The starting design is an 84-residue helical minibinder that lays its second helix across the protein component of ribonuclease P from Planctomycetales. All structures here are computer models, and each effect on binding is predicted from them rather than measured.

Target sequence: MRYGIGNHQRLRKPAEFRRVYDGRVRAGDDRLLVFGLPNDSSVTRFGLSVSRKHGNSVTRSQIKRRLREGFRLTQHELPVGWDLILIPRQGVIANTAEYAKSIRKLAAKLPRKI

Starting binder sequence: MKKKRKYYFDYQNELKELEKIEERIKKAKKGDLKSIKMELRNLEDWADVAYEDFKVSKRVYREFEARLKEVFRKYEKVVRRLEQ

Folding the sequences together gives this model.
């Protein structure tokens, strides 16, 4: 079943991002900062926040693609029913596997912080 | 007429968090340095995306960034002192 790539697993609307950010639950490492908050479903969703300080549009698109793929590769290992926001560190070069490792590790920390 | 609010976010909770980090810097031991740096970087990255996502005024963002930079400089002085 192709579940984790569908549009229903993406945060897109500003209000969705605001809700998660306002919860102030976050964890970070050298590659990534992750915010998260439980949602009212059994589906874990993700949003991407990549600032203009990360580079030009080509660079930002590459980072977004690696983060999306990192989420896809780890989705079954993440806490169930969470909205996550993935924020890459500025000035850090990471590949998909490295982002996947960070997503797995950091998302697992979030339930302990609520 | 009252000015209509254009900006939702003003970093007030983040400023309080930054003040707590500043106090930790004053008391920091060598073993504290990594976690303090992580918290400062969390606030830095958060502030940048909040500026874009929540339409923070340029003035408010620059004031927060200046305060954050000041605390980073205090952190760096402590790092130099403890790591020699």
């Amino acid at each position: 079943m192709r579940y984790g790539i569908g549009n229903h697993q993406r945060l897109r609307k500003p209000a969705e991002f605001r809700r998660v950010y306002d919860g102030r639950v976050r964890a970070g490492d050298d590659r990534l900062l992750v915010f998260g908050l439980p949602n009212d479903s059994s589906v874990t969703r993700f949003g991407l926040s990549v600032s203009r300080k990360h580079g030009n549009s080509v660079t930002r698109s590459q980072i977004k693609r690696r983060l999306r793929e990192g989420f896809r590769l780890t989705q079954h290992e993440l806490p169930v029913g969470w909205d996550l926001i993935l924020i890459p560190r500025q000035g850090v070069i990471a590949n998909t596997a490295e982002y996947a490792k960070s997503i797995r590790k950091l998302a697992a920390k979030l339930p302990r912080k609520i | 007429m009252k000015k209509k609010r254009k900006y939702y976010f003003d970093y007030q909770n983040e400023l309080k968090e930054l003040e707590k980090i500043e106090e930790r810097i004053k008391k920091a031991k060598k073993g504290d340095l990594k976690s303090i740096k992580m918290e400062l970087r969390n606030l830095e990255d958060w502030a940048d995306v909040a500026y874009e996502d929540f339409k923070v005024s340029k003035r408010v963002y620059r004031e927060f960034e200046a305060r954050l930079k000041e605390v980073f400089r205090k952190y760096e002085k402590v790092v130099r002192r403890l790591e020699q």

Along binder helix 2, Met38, Asn42, Trp46 and Val49 rest on a largely β-sheet surface that includes target Leu33, Phe35 and Ile87, with Trp46 also reaching target Tyr21. Basic residues surround this patch. Target Arg89 meets binder Arg41, Asn42 and Asp45, target Lys53 meets binder Asp48, Tyr61 and Glu65, and target Arg24 and Arg26 pair with Glu14 and Glu17 of binder helix 1. Each candidate is made from, and compared with, the best design so far, called the parent. All substitutions are in the binder.

The first candidate changes Asp45 to Glu, and predicted affinity decreases. In the parent, this mid-helix aspartate lies against target Arg89 and forms a salt bridge with it. Glutamate carries the same charge one methylene farther out, so charge alone seems insufficient here. The candidate cannot be placed reliably on the target, leaving its contacts unknown.

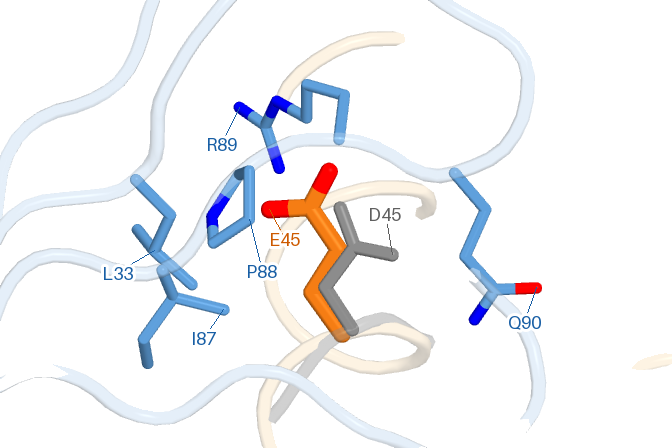
Asp45 to Glu, overlaid on the parent's pose near target Leu33, Ile87 and Arg89, with the old side chain gray, the new one orange and target residues blue. Each close-up shows one of several predicted models, with close polar atoms joined by dashes; a bond that most other predictions lack is treated as absent in the text.

Changing Asp45 to Pro gives a poorer predicted binder. No dependable pose emerges, but proline cannot form the salt bridge to target Arg89, and its lack of a backbone NH may also disturb helix 2.

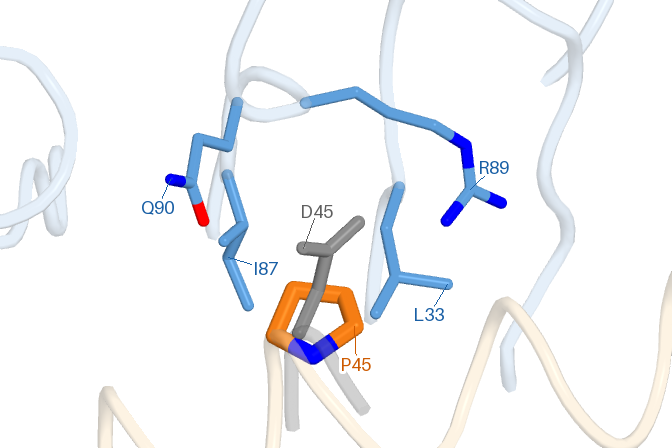
Asp45 to Pro, with target Leu33, Ile87, Arg89 and Gln90.

The next candidate combines Asn42 to Tyr, Asp48 to Glu and Phe54 to Leu, and is predicted to bind worse. In the parent, Asn42 touches target Leu33 and hydrogen-bonds to target Arg89, Asp48 pairs with target Lys53, and Phe54, in the loop after helix 2, leans on target Arg18 and Tyr21. With several changes and an uncertain pose, the loss cannot be assigned to any one of them.

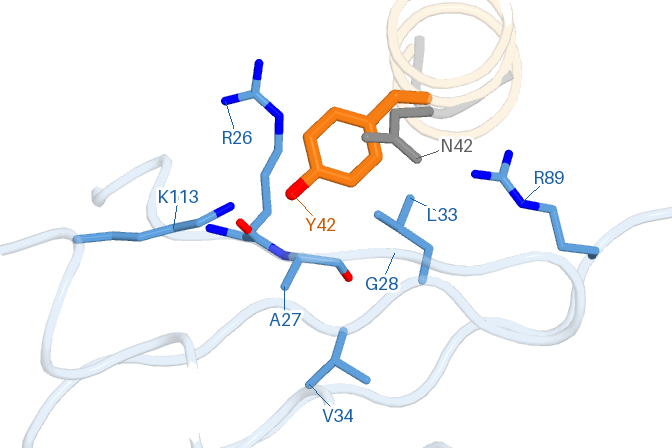
Asn42 to Tyr, with target residues including Arg26, Leu33 and Arg89.

With Phe54 to Met alone, predicted affinity is essentially unchanged. Methionine lies against target Arg18 and Tyr21 as the ring does, suggesting that a flexible nonpolar chain can stand in for an aromatic one. The parent keeps Phe54.

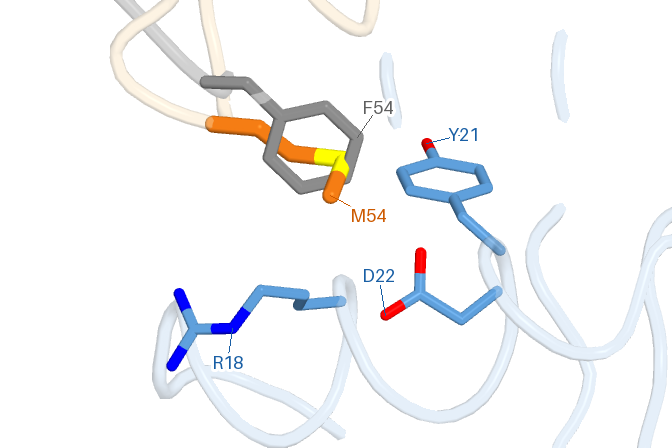
Phe54 to Met, with target Arg18, Tyr21 and Asp22.

Substituting Asn42 to Glu decreases predicted affinity. An acid near target Arg89 might look attractive, but the asparagine also sits against target Leu33, where a charge could be costly to shield from water. This remains an inference, because the candidate's placement is unresolved.

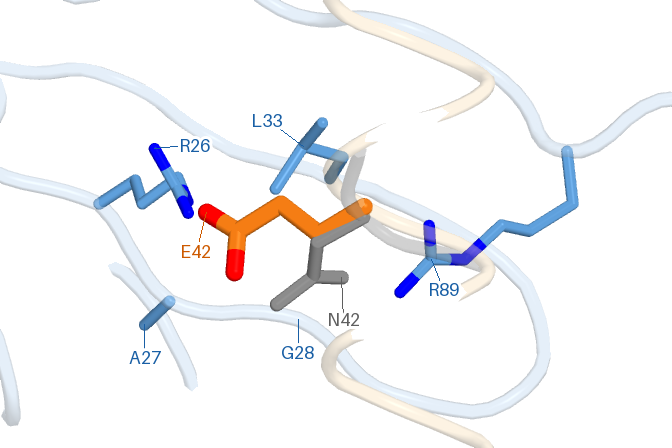
Asn42 to Glu, overlaid on the parent's pose near target Arg26, Leu33 and Arg89.

Asp45 to Gln produces a far better predicted binder. Glutamine trades the salt bridge with target Arg89 for a hydrogen bond, reaches target Leu33 and Ile87, and hydrogen-bonds to the backbone of target Pro88. Glutamate has similar reach but fares poorly, so the advantage plausibly lies in a neutral amide that can donate hydrogen bonds and tolerate nonpolar neighbors. Nearby, binder Arg41 gains a salt bridge to target Asp30 and stops packing against target Arg89, while binder Asp48 loses its packing with target Lys53 and its hydrogen bond to target Gln90. This candidate becomes the parent.

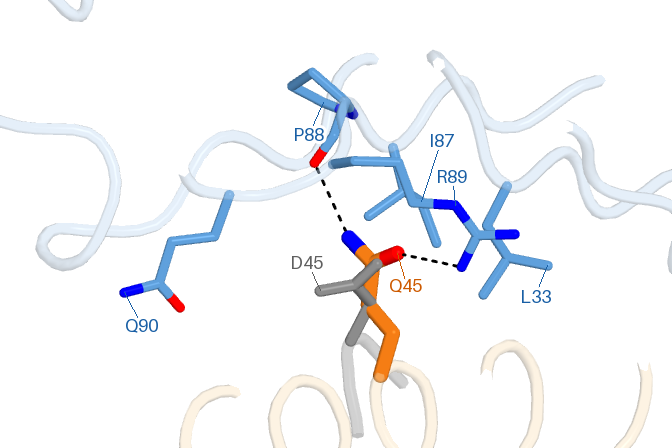
Asp45 to Gln, with target Leu33, Ile87, Pro88 and Arg89.

When Arg41 is changed to Leu, predicted affinity decreases sharply. Although the arginine sits close to the like charge of target Arg89, it also pairs with target Asp30, which leucine cannot do. Losing that pairing may contribute, though there is no trustworthy pose to confirm it.

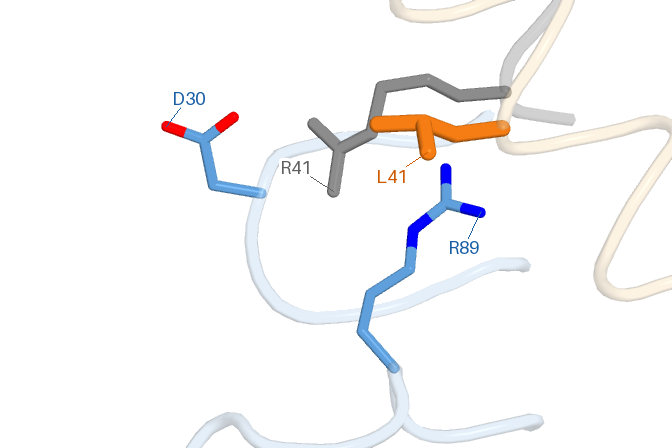
Arg41 to Leu, with target Asp30 and Arg89.

On helix 1, Glu17 to Asp increases predicted affinity. The glutamate pairs with target Arg26, whereas the shorter aspartate engages both target Arg24 and Arg26, and binder Glu14 gives up its bridge to target Arg24. The carboxylate appears better placed between the arginines. Asp17 is carried forward alongside Gln45.

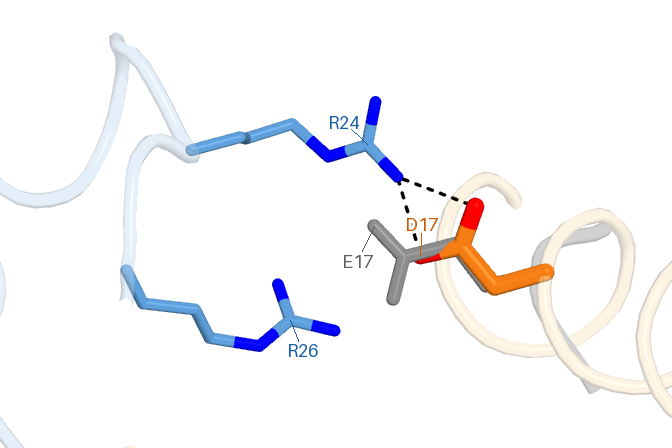
Glu17 to Asp, with target Arg24 and Arg26.

The candidate returning Gln45 to Asp is predicted to bind far worse. The salt bridge to target Arg89 comes back, binder Asp48 recovers its contacts with target Lys53 and Gln90, and binder Val49 settles against target Ser49. These gains apparently do not repay the loss of glutamine's reach to target Leu33, Ile87 and Pro88. The parent retains Gln45.

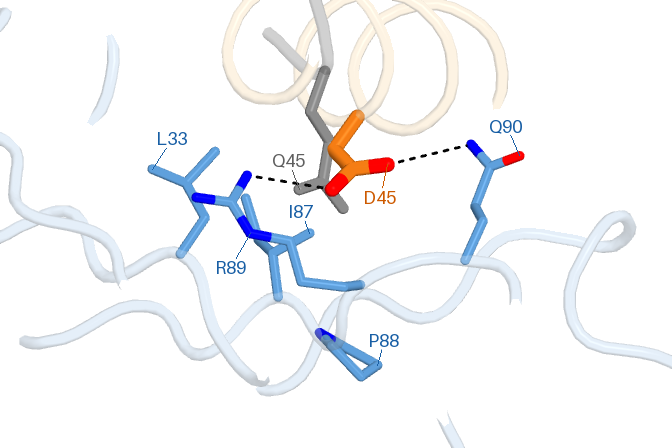
Gln45 to Asp, with target Leu33, Ile87, Pro88 and Arg89.

Together, Asp48 to Asn, Glu52 to Met and Phe54 to Ile make a much poorer predicted binder. In the parent, Asp48 forms a salt bridge with target Lys53, Glu52 only grazes target Ser51 and Lys53, and Phe54 rests on target Arg18. Removing acids beside a basic surface is a plausible cost, but the pose is uncertain and the individual effects cannot be separated.

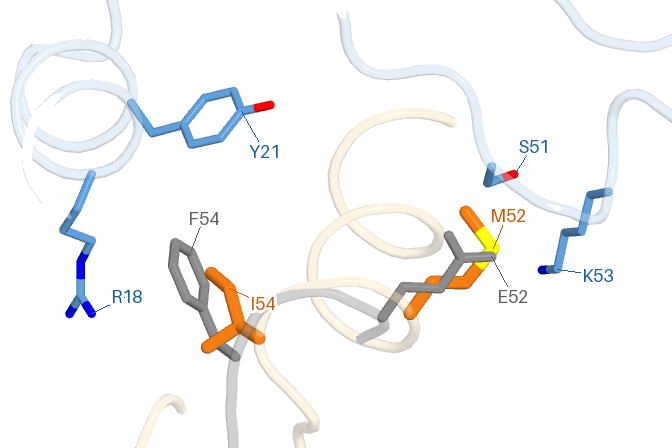
Phe54 to Ile and Glu52 to Met, overlaid on the parent's pose near target Arg18, Tyr21, Ser51 and Lys53.

Another candidate combines Gln45 to Asp, Trp46 to Phe and Asp53 to Glu, and predicted affinity increases. Asp45 pairs with target Arg89 and hydrogen-bonds to target Gln90. Phe46 keeps the aromatic contact with target Tyr21 and Phe35 using a smaller ring. At the end of helix 2, Glu53 hydrogen-bonds to target Ser49, which the parent's shorter aspartate scarcely reaches. Elsewhere, binder Tyr8 gains a backbone hydrogen bond with target Arg18, and binder Arg41 and Asp48 pack against target Arg89 and Lys53, respectively.

Because Gln45 to Asp alone is strongly unfavorable in the same parent, Phe46, Glu53 or both must offset that cost or change what suits position 45. All three substitutions pass into the new parent.

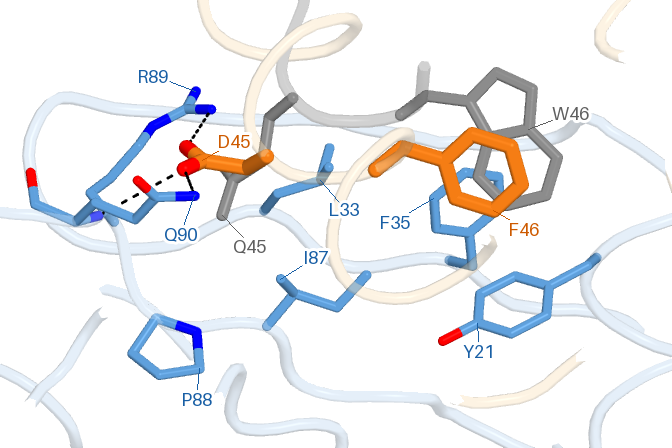
Gln45 to Asp and Trp46 to Phe, with target residues including Tyr21, Phe35, Arg89 and Gln90.

Asp10 to Phe brings a large decrease in predicted affinity. This binder loop position has no persistent contact with the target, and the candidate has no reliable pose, so the contacts do not explain the result.

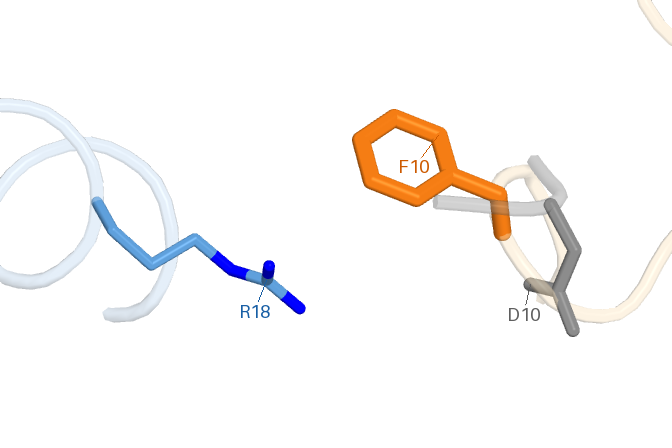
Asp10 to Phe, overlaid on the parent's pose near target Arg18.

With Arg41 to Leu, Asn42 to Ser and Phe46 to Leu, the design is predicted to bind much worse. Yet the partners persist: Leu41 lies against target Arg89, Ser42 touches target Leu33 and hydrogen-bonds to target Arg89, and Leu46 meets target Tyr21 and Phe35. The smaller side chains may fill the interface less well, but the contacts single out no cause.

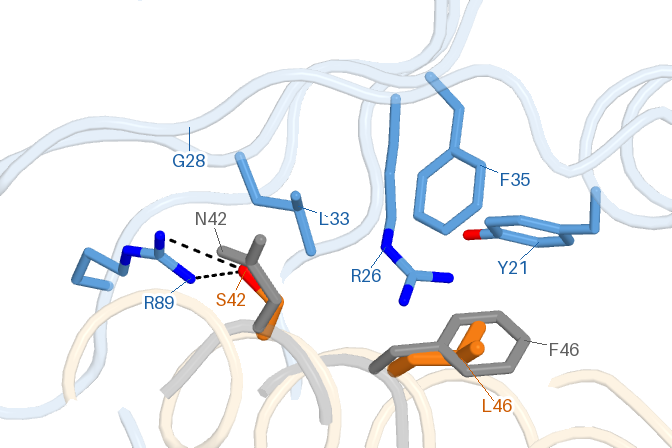
Asn42 to Ser and Phe46 to Leu, with target residues including Tyr21, Leu33, Phe35 and Arg89.

Arg41 to Asn yields a poorer predicted binder. It removes a positive charge beside target Arg89, but reduces the packing there to a glancing touch. Taken with the leucine result, this suggests that arginine's long chain and charged tip together are worth more than any repulsion costs.

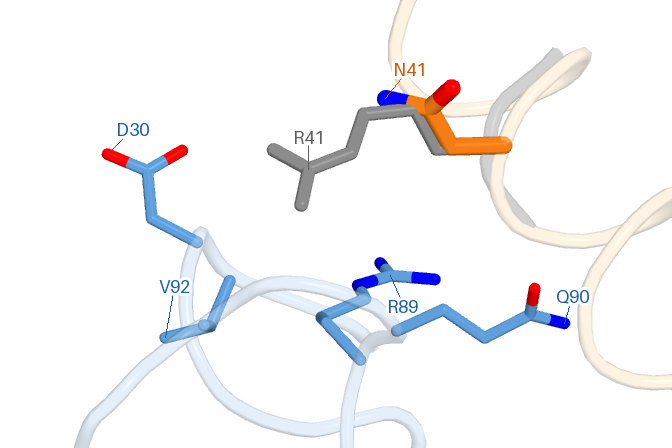
Arg41 to Asn, with target Asp30, Arg89, Gln90 and Val92.

For the combination of Met1 to Tyr, Asp45 to Val and Phe46 to Leu, predicted affinity decreases greatly. The parent's Met1 makes no lasting target contact. Valine cannot reproduce aspartate's polar bonds to target Arg89 and Gln90, and leucine removes the ring facing target Tyr21 and Phe35. Either could matter, but no clear binding arrangement emerges and neither is tested alone.

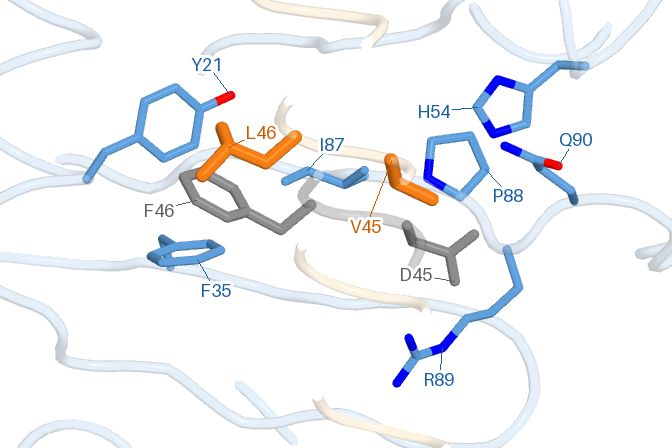
Asp45 to Val and Phe46 to Leu, with target residues including Tyr21, Phe35, Arg89 and Gln90.

On helix 3, Tyr61 to Leu decreases predicted affinity. Tyrosine hydrogen-bonds to target Lys53, while the shorter, nonpolar leucine finds no consistent partner on the target. Binder Val49 also loses contact with target Ser51. The tyrosine probably helps secure this edge of the interface, and the parent keeps it.

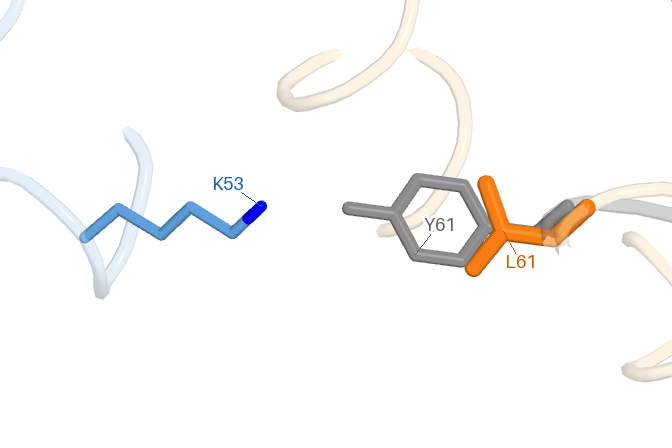
Tyr61 to Leu, with target Lys53.

The best design overall therefore carries Glu17 to Asp, Trp46 to Phe and Asp53 to Glu, with position 45 back at its original aspartate. It is a far better predicted binder than the start, and its interface is modelled with confidence.

Final binder sequence: MKKKRKYYFDYQNELKDLEKIEERIKKAKKGDLKSIKMELRNLEDFADVAYEEFKVSKRVYREFEARLKEVFRKYEKVVRRLEQ

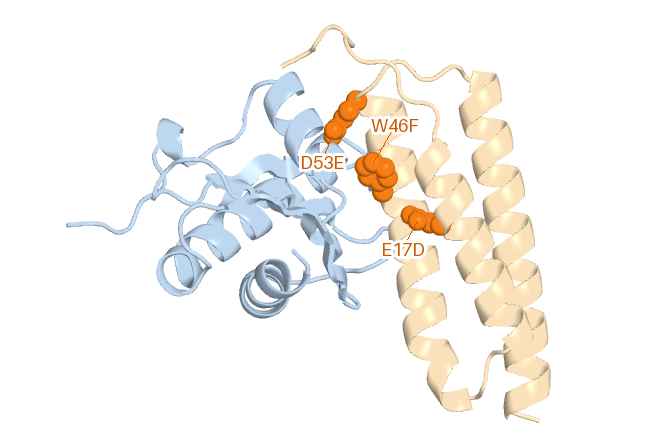
The final complex, with the target pale blue, the binder pale orange and the side chains that differ from the start as orange spheres.

For this target, the predictions favor a binder helix with a nonpolar center and polar, mostly acidic flanks. At the center, an aromatic residue at binder position 46 covers target Tyr21 and Phe35, Val49 meets target Ile87, and neutral Asn42 lies between target Leu33 and Arg89. Position 45 depends on its neighbors: glutamine is strongly preferred alongside Trp46 and Asp53, while aspartate serves in the best design alongside Phe46 and Glu53. At the edges, the predictions favor binder Asp17 beside target Arg24 and Arg26, binder Arg41 along target Arg89, and binder Tyr61 at target Lys53, where binder Asp48 also pairs. Binder position 54 accepts phenylalanine or methionine.

The predictions argue against glutamate at binder position 42 or 45, proline at 45, leucine or asparagine at 41, leucine at 61 and phenylalanine at 10. Leucine at 46 and removal of the acids at 48 and 52 are also suspect, although they are seen only in combination with other substitutions.